Student: Which surface of the target does this nanobody cover? The target is a WIYLD domain-containing protein from Andropogoneae grasses, and both chains are numbered sequentially, without antibody numbering.

Target: MPARRPRKGNRRIDAAIDHFGAMGYAARDIRAVVADLLKVYGGPGPDVWRVLEEGSYELVQNRIFEIEEEEKQKQDQQLLLEYHQQQDGQQVEDEPPQVG

Starting nanobody: QVQLQESGGGLVQAGGSLRLSCAASGRTSSLYAMGWFRQAPGKEREFVTAIFLDDGTTNYADSVKGRFTISRDNAKNTAYLQMNSLKPEDTAVYYCAGKATFGRVYSLRYDYWGQGTQVTVSS

Tutor: It covers the target's Gly24–Tyr25–Ala26 loop, the helix ends flanking it, and a helical face from Ile64 to Gln75. Every structure and effect on binding here comes from computation, not experiment. Each design is compared with the baseline, the best so far.

Student: What does Phe52Trp do? The binder's Phe52, in CDR2, rests against target Tyr25 and Ala26.

Tutor: It is predicted to impair binding severely. No reliable pose emerges, so crowding by the larger ring is only a guess.

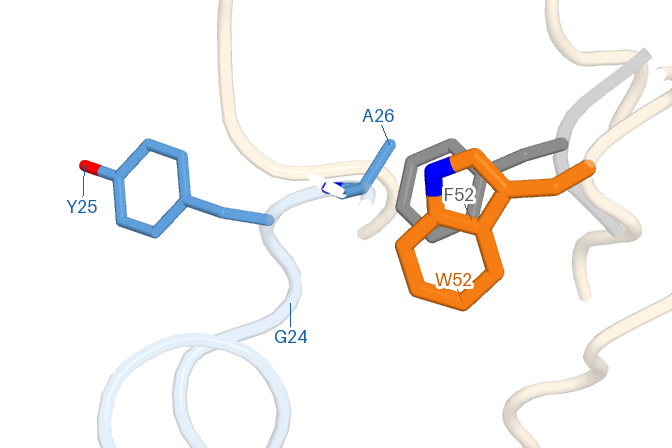
Phe52Trp beside Gly24, Tyr25 and Ala26, with the old side chain gray, the new one orange and target residues blue. Each close-up shows one of several predicted models, with close polar atoms joined by dashes; the text goes by what most predictions agree on, which may be fewer bonds.

Student: And Phe52Leu, at the same spot?

Tutor: This too is predicted to be strongly deleterious, with no trustworthy pose. Leucine may lack the flat surface this loop suits.

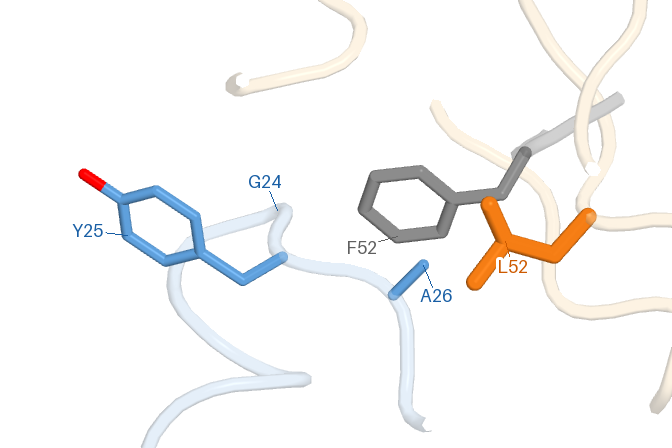
Phe52Leu near target Gly24, Tyr25 and Ala26.

Student: What about Phe102Leu? This CDR3 ring touches target Tyr25, Asp29, Ile64, Ile67 and Glu68.

Tutor: It is predicted to destabilize the complex greatly. The pose is uncertain, but leucine plausibly cannot fill the space between loop and helix.

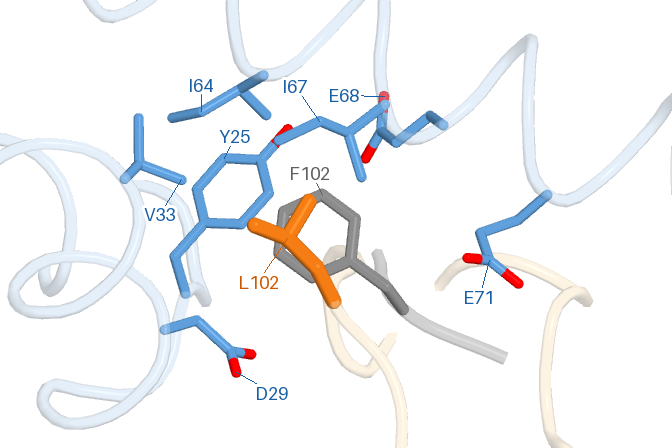
Phe102Leu among target residues including Tyr25, Ile64 and Ile67.

Student: Take Asp55Glu + Val105Leu. Binder Asp55 grazes target Ala27, while Val105 lies against Gly24, hydrogen bonded backbone to backbone.

Tutor: The pair is predicted to weaken binding sharply. There is no dependable pose, and neither mutation can be singled out.

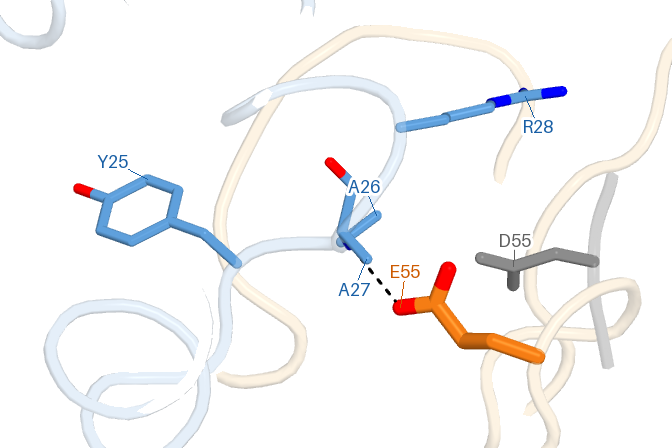
Asp55Glu near target Ala26, Ala27 and Arg28.

Student: How does Arg104Ser fare? The CDR3 arginine leans on target Met23 and Tyr25.

Tutor: It is predicted to improve binding greatly and becomes the baseline. Serine hydrogen bonds to the Met23 backbone, keeps touching Tyr25, and bonds to Glu68 through its own backbone. Binder Phe102 gains target Val33, although Tyr32 and Asp54 lose packing against target Asp29 and Arg28. A small hydroxyl side chain probably lets CDR3 settle closer.

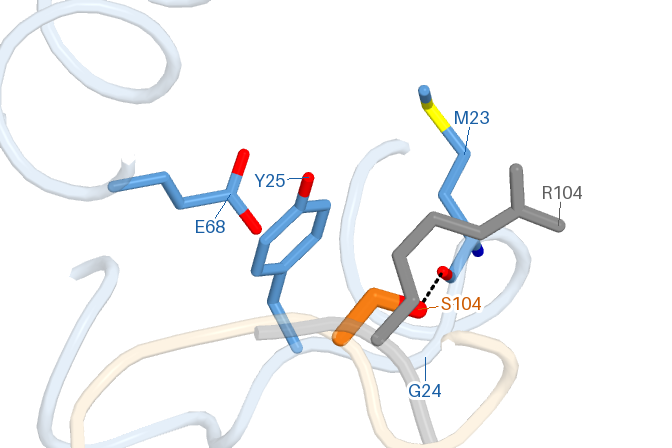
Arg104Ser with target Met23, Gly24, Tyr25 and Glu68.

Student: Binder Asp54 now just brushes target Arg28. What of Asp54Glu?

Tutor: It is predicted to be neutral, so the baseline stays. Glutamate forms a salt bridge with Arg28, perhaps offset by the cost of desolvating and ordering it.

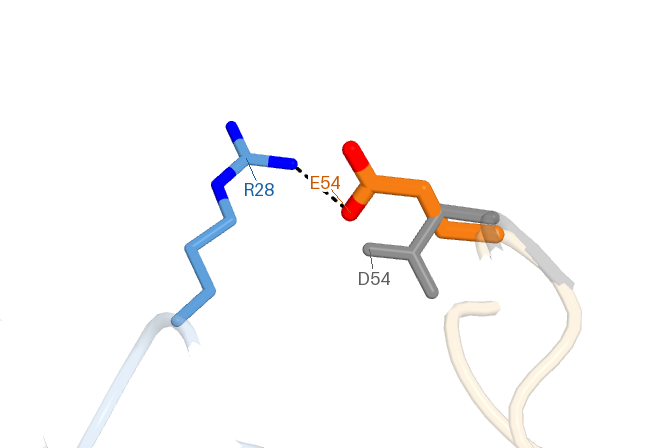
Asp54Glu beside target Arg28.

Student: And Phe52Tyr, where the ring meets target Tyr25 and Ala26?

Tutor: That is predicted to weaken binding. Tyrosine keeps Ala26 and hydrogen bonds to the Gly24 backbone but loses Tyr25, apparently a poor trade.

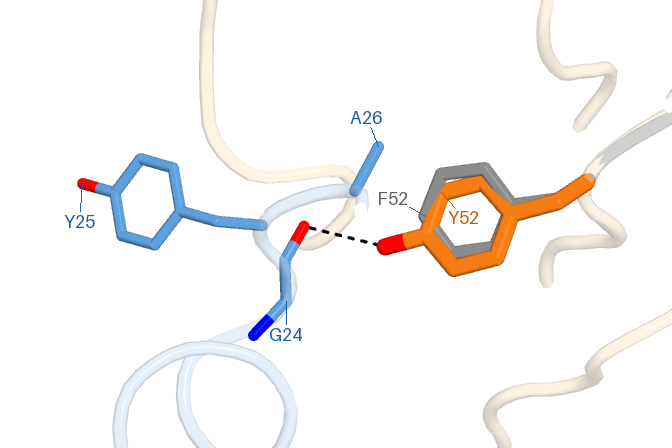
Phe52Tyr near target Gly24, Tyr25 and Ala26, with the old binder overlaid on the new pose.

Student: What happens with Asp111Asn? This CDR3 aspartate hydrogen bonds to target Gln75.

Tutor: It is predicted to be beneficial and joins the baseline. Asparagine makes no lasting target contact, so contacts don't explain the gain. Removing a negative charge near a glutamate-rich helix might help.

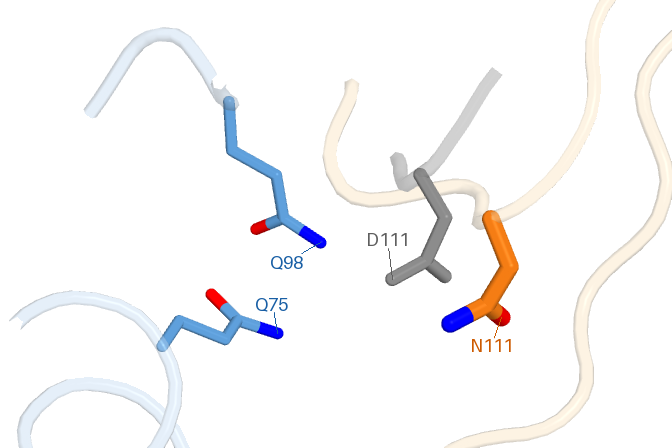
Asp111Asn with target Gln75 and Gln98.

Student: Consider Ser104Asn, replacing the serine that bonds to target Met23 and touches Tyr25.

Tutor: It is predicted to destabilize the complex badly. Asparagine contacts Gly24 and Tyr25 but loses the Met23 bond, suggesting that polarity without the right size is insufficient.

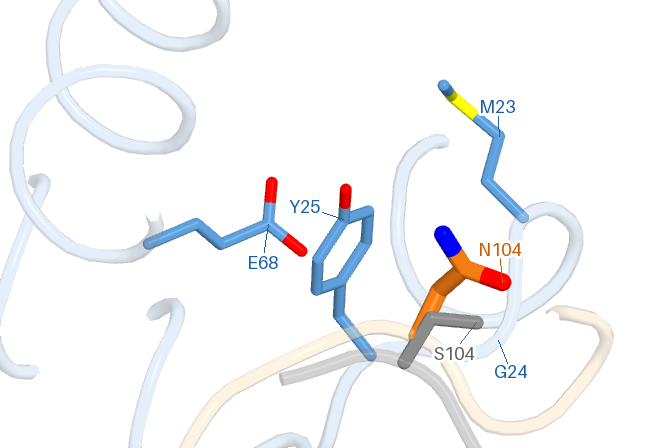
Ser104Asn with target Met23, Gly24, Tyr25 and Glu68.

Student: And Tyr32Val + Phe52Asn? In CDR1, Tyr32 contacts target Ala26 and Arg28 and hydrogen bonds to Asp29. Phe52 covers Tyr25 and Ala26.

Tutor: Together they are predicted to impair binding. Val32 has no stable contact, Asn52 only skims Ala26, and the pose shifts. Binder Asp54 gains a salt bridge with Arg28, while Asn59 loses its bond to the target's Gly21 backbone. Lost aromatic packing is a plausible cause, though the mutations can't be separated.

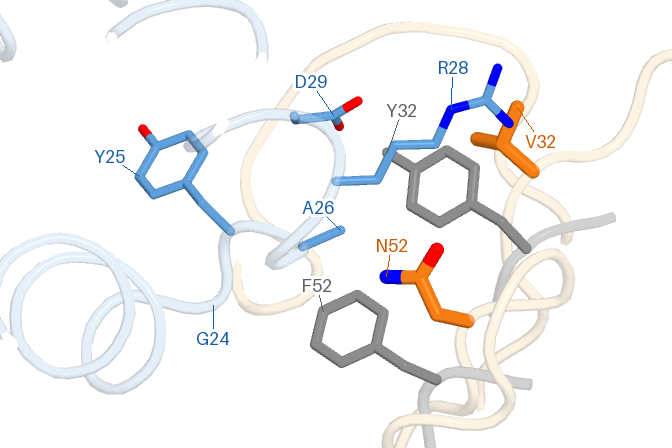
Tyr32Val + Phe52Asn near target Tyr25, Ala26, Arg28 and Asp29.

Student: What about Tyr32Leu + Ser104Arg? The tyrosine meets target Ala26, Arg28 and Asp29, and the serine Met23 and Tyr25.

Tutor: The combination is predicted to be highly deleterious. Leu32 retains only Arg28 and Arg104 only Tyr25, although binder Arg109 gains a hydrogen bond to target Gln75. Given the earlier Arg104Ser result, losing serine probably accounts for much of this.

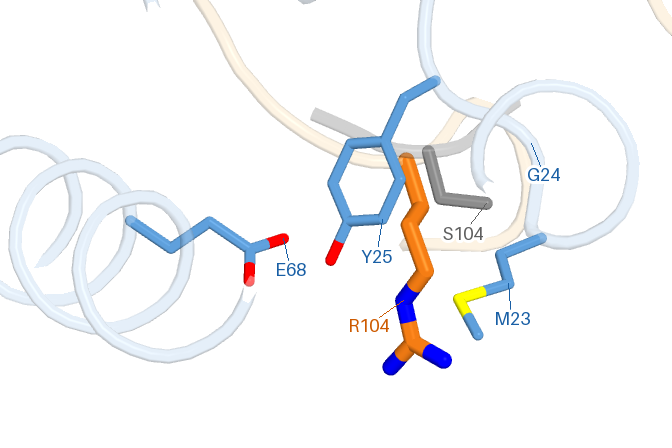
Ser104Arg with target Met23, Gly24, Tyr25 and Glu68.

Student: And Tyr32Ala + Phe52Trp, changing both rings that touch target Ala26?

Tutor: This pair is predicted to strengthen binding, and both mutations enter the baseline. Trp52 lies against Tyr25 and Ala26, Ala32 scarcely reaches Arg28, and binder Arg109 bonds to Gln75. Tryptophan fared poorly in the starting design, so context matters. Alanine may make room, but Ser104 and Asn111 are also present now, so the credit is unclear.

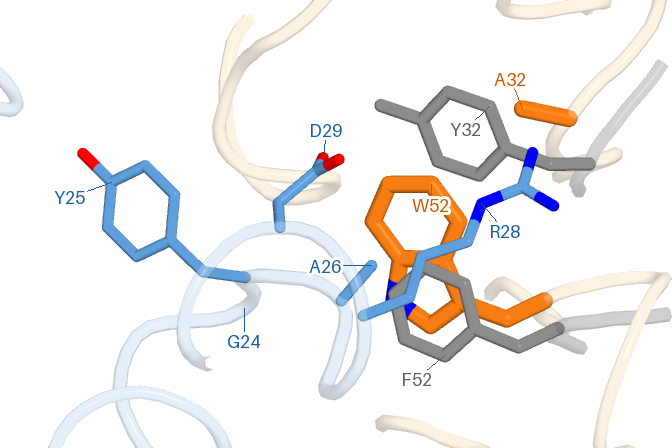
Tyr32Ala + Phe52Trp near target Tyr25, Ala26, Arg28 and Asp29.

Student: How about Phe102Ile? The ring touches target Tyr25, Asp29, Val33, Ile64, Ile67 and Glu68.

Tutor: It is predicted to weaken binding drastically. The pose shifts, isoleucine touches only Glu71, and Trp52 loses Tyr25. New contacts from binder Arg27 to target Glu82 and from Arg109 to Glu68 don't compensate. As with leucine, a branched chain seems unable to replace the ring.

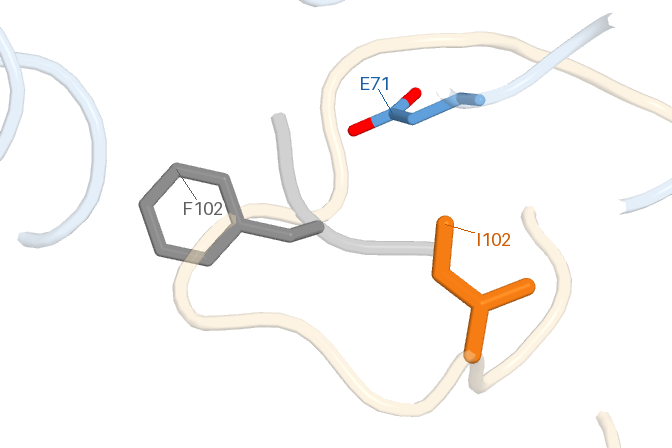
Phe102Ile near target Glu71, with the old binder overlaid on the new pose.

Student: Take Asp55Glu + Thr101Phe. Binder Asp55 lightly touches target Ala27, and Thr101 grazes Glu71 and Gln75.

Tutor: They are predicted to destabilize the complex. Glu55 rests on Ala27 and bonds to the Ala27 and Arg28 backbones, while Phe101 remains marginal. These contacts don't explain the loss.

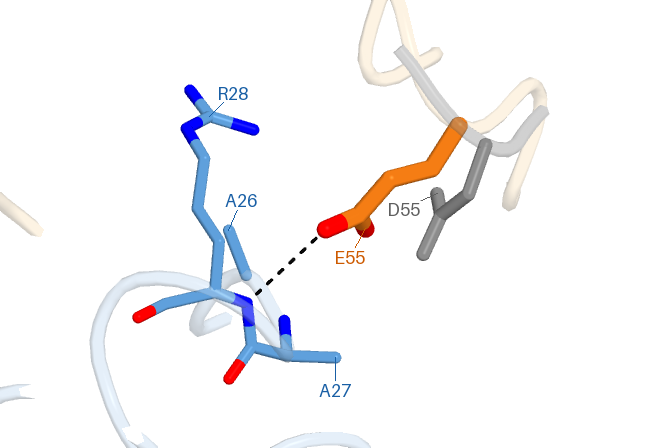
Asp55Glu near target Ala26, Ala27 and Arg28.

Student: What does Val105Asn do, where valine hugs target Gly24 and bonds to its backbone?

Tutor: It is predicted to impair binding heavily. The nanobody sits differently, with asparagine just brushing Asp29. Valine's compact, branched shape may hold the backbone in position for pairing.

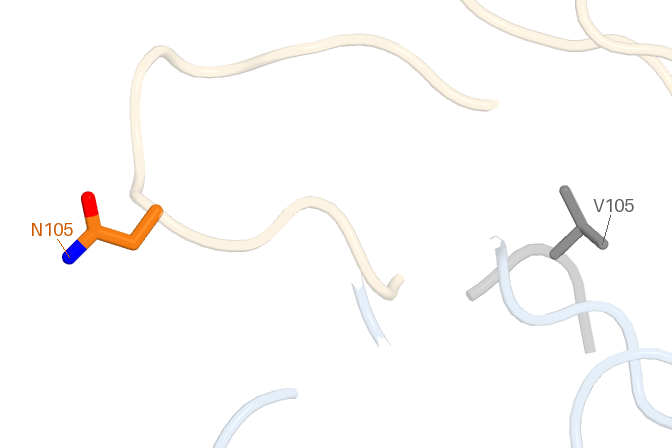
Val105Asn, with the old binder overlaid on the new pose and no target residue near enough to draw.

Student: And Ser104Leu? Serine now touches target Gly24 and Tyr25 besides bonding to Met23.

Tutor: This is predicted to be very deleterious. In a different pose, leucine meets Glu71, Lys74 and Gln75. It is probably too bulky for the original site, and it has no hydroxyl.

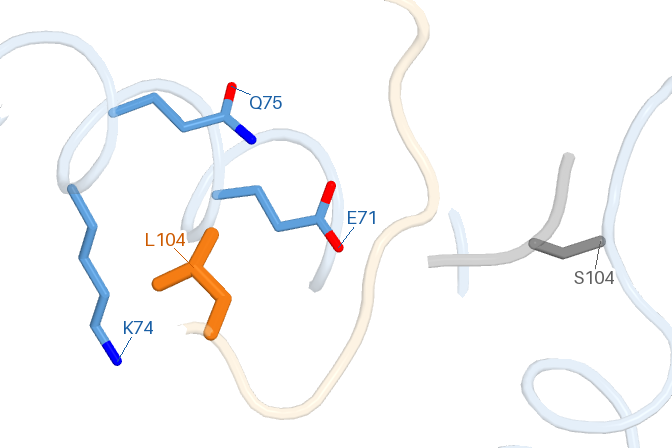
Ser104Leu near target Glu71, Lys74 and Gln75, with the old binder overlaid on the new pose.

Student: What of Asn59Gln? This CDR2 asparagine hydrogen bonds to the target's Gly21 backbone.

Tutor: It is predicted to weaken binding. Glutamine keeps that bond, but binder Arg109 loses its bond to Gln75. The extra length may nudge the nanobody.

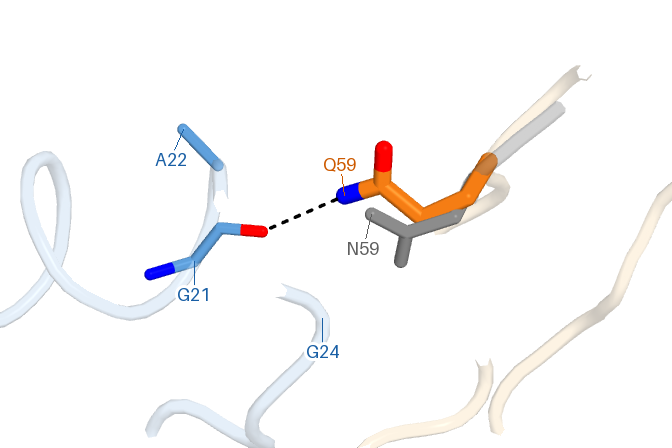
Asn59Gln with target Gly21, Ala22 and Gly24.

Student: And Ala32Thr + Ser104Gly? Ala32 skims target Arg28, and Ser104 engages Met23, Gly24 and Tyr25.

Tutor: The pair is predicted to destabilize the complex greatly. The pose changes, and neither new residue keeps a steady contact. Losing the serine hydroxyl is the likelier cause, though it isn't isolated.

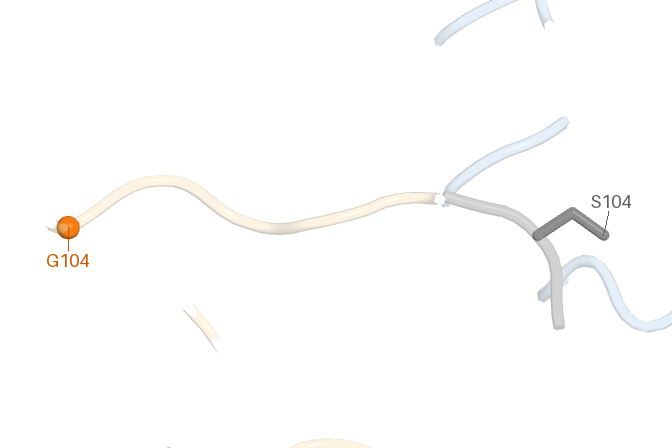
Ser104Gly, with the old binder overlaid on the new pose and no target residue near enough to draw.

Student: Which design is best overall?

Tutor: The one carrying Tyr32Ala + Phe52Trp + Arg104Ser + Asp111Asn. It has a confidently modelled interface and is predicted to improve binding greatly over the start.

Its sequence: QVQLQESGGGLVQAGGSLRLSCAASGRTSSLAAMGWFRQAPGKEREFVTAIWLDDGTTNYADSVKGRFTISRDNAKNTAYLQMNSLKPEDTAVYYCAGKATFGSVYSLRYNYWGQGTQVTVSS

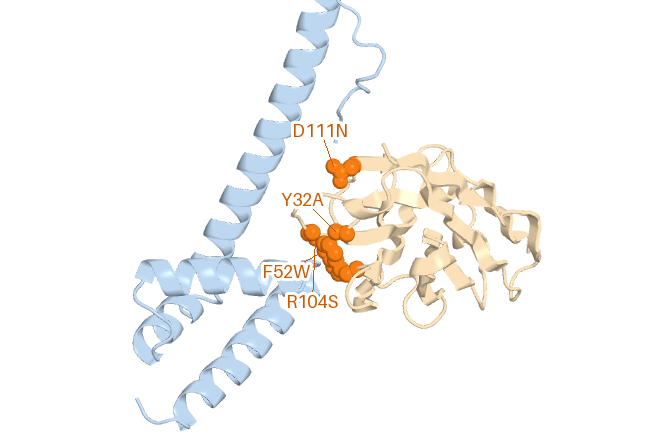
The whole final complex, with the target pale blue, the binder pale orange and the mutated side chains as orange spheres.

Student: So what does this target want from a binder?

Tutor: The predictions favor a close fit around its Met23–Ala26 stretch. On the binder, that means aromatic Phe102 between Tyr25 and the Ile64–Ile67 patch, small Ser104 bonding to the Met23 backbone, Val105 paired with Gly24, and Tyr106 against Met23 and Gly24. Position 52 suits a ring covering Tyr25 and Ala26, with tryptophan favored only alongside the other retained mutations, including Ala32. Around the edge, Asn59 bonds to target Gly21, Asp54 pairs with Arg28, Arg109 meets Lys72 and Gln75, and neutral asparagine is preferred over aspartate at 111.

They disfavor leucine or isoleucine at 102, larger side chains and probably glycine at 104, asparagine at 105, glutamine at 59, and leucine or tyrosine at 52. An added hydrogen bond or salt bridge does not by itself bring a predicted gain, especially when packing against the target's loop is lost.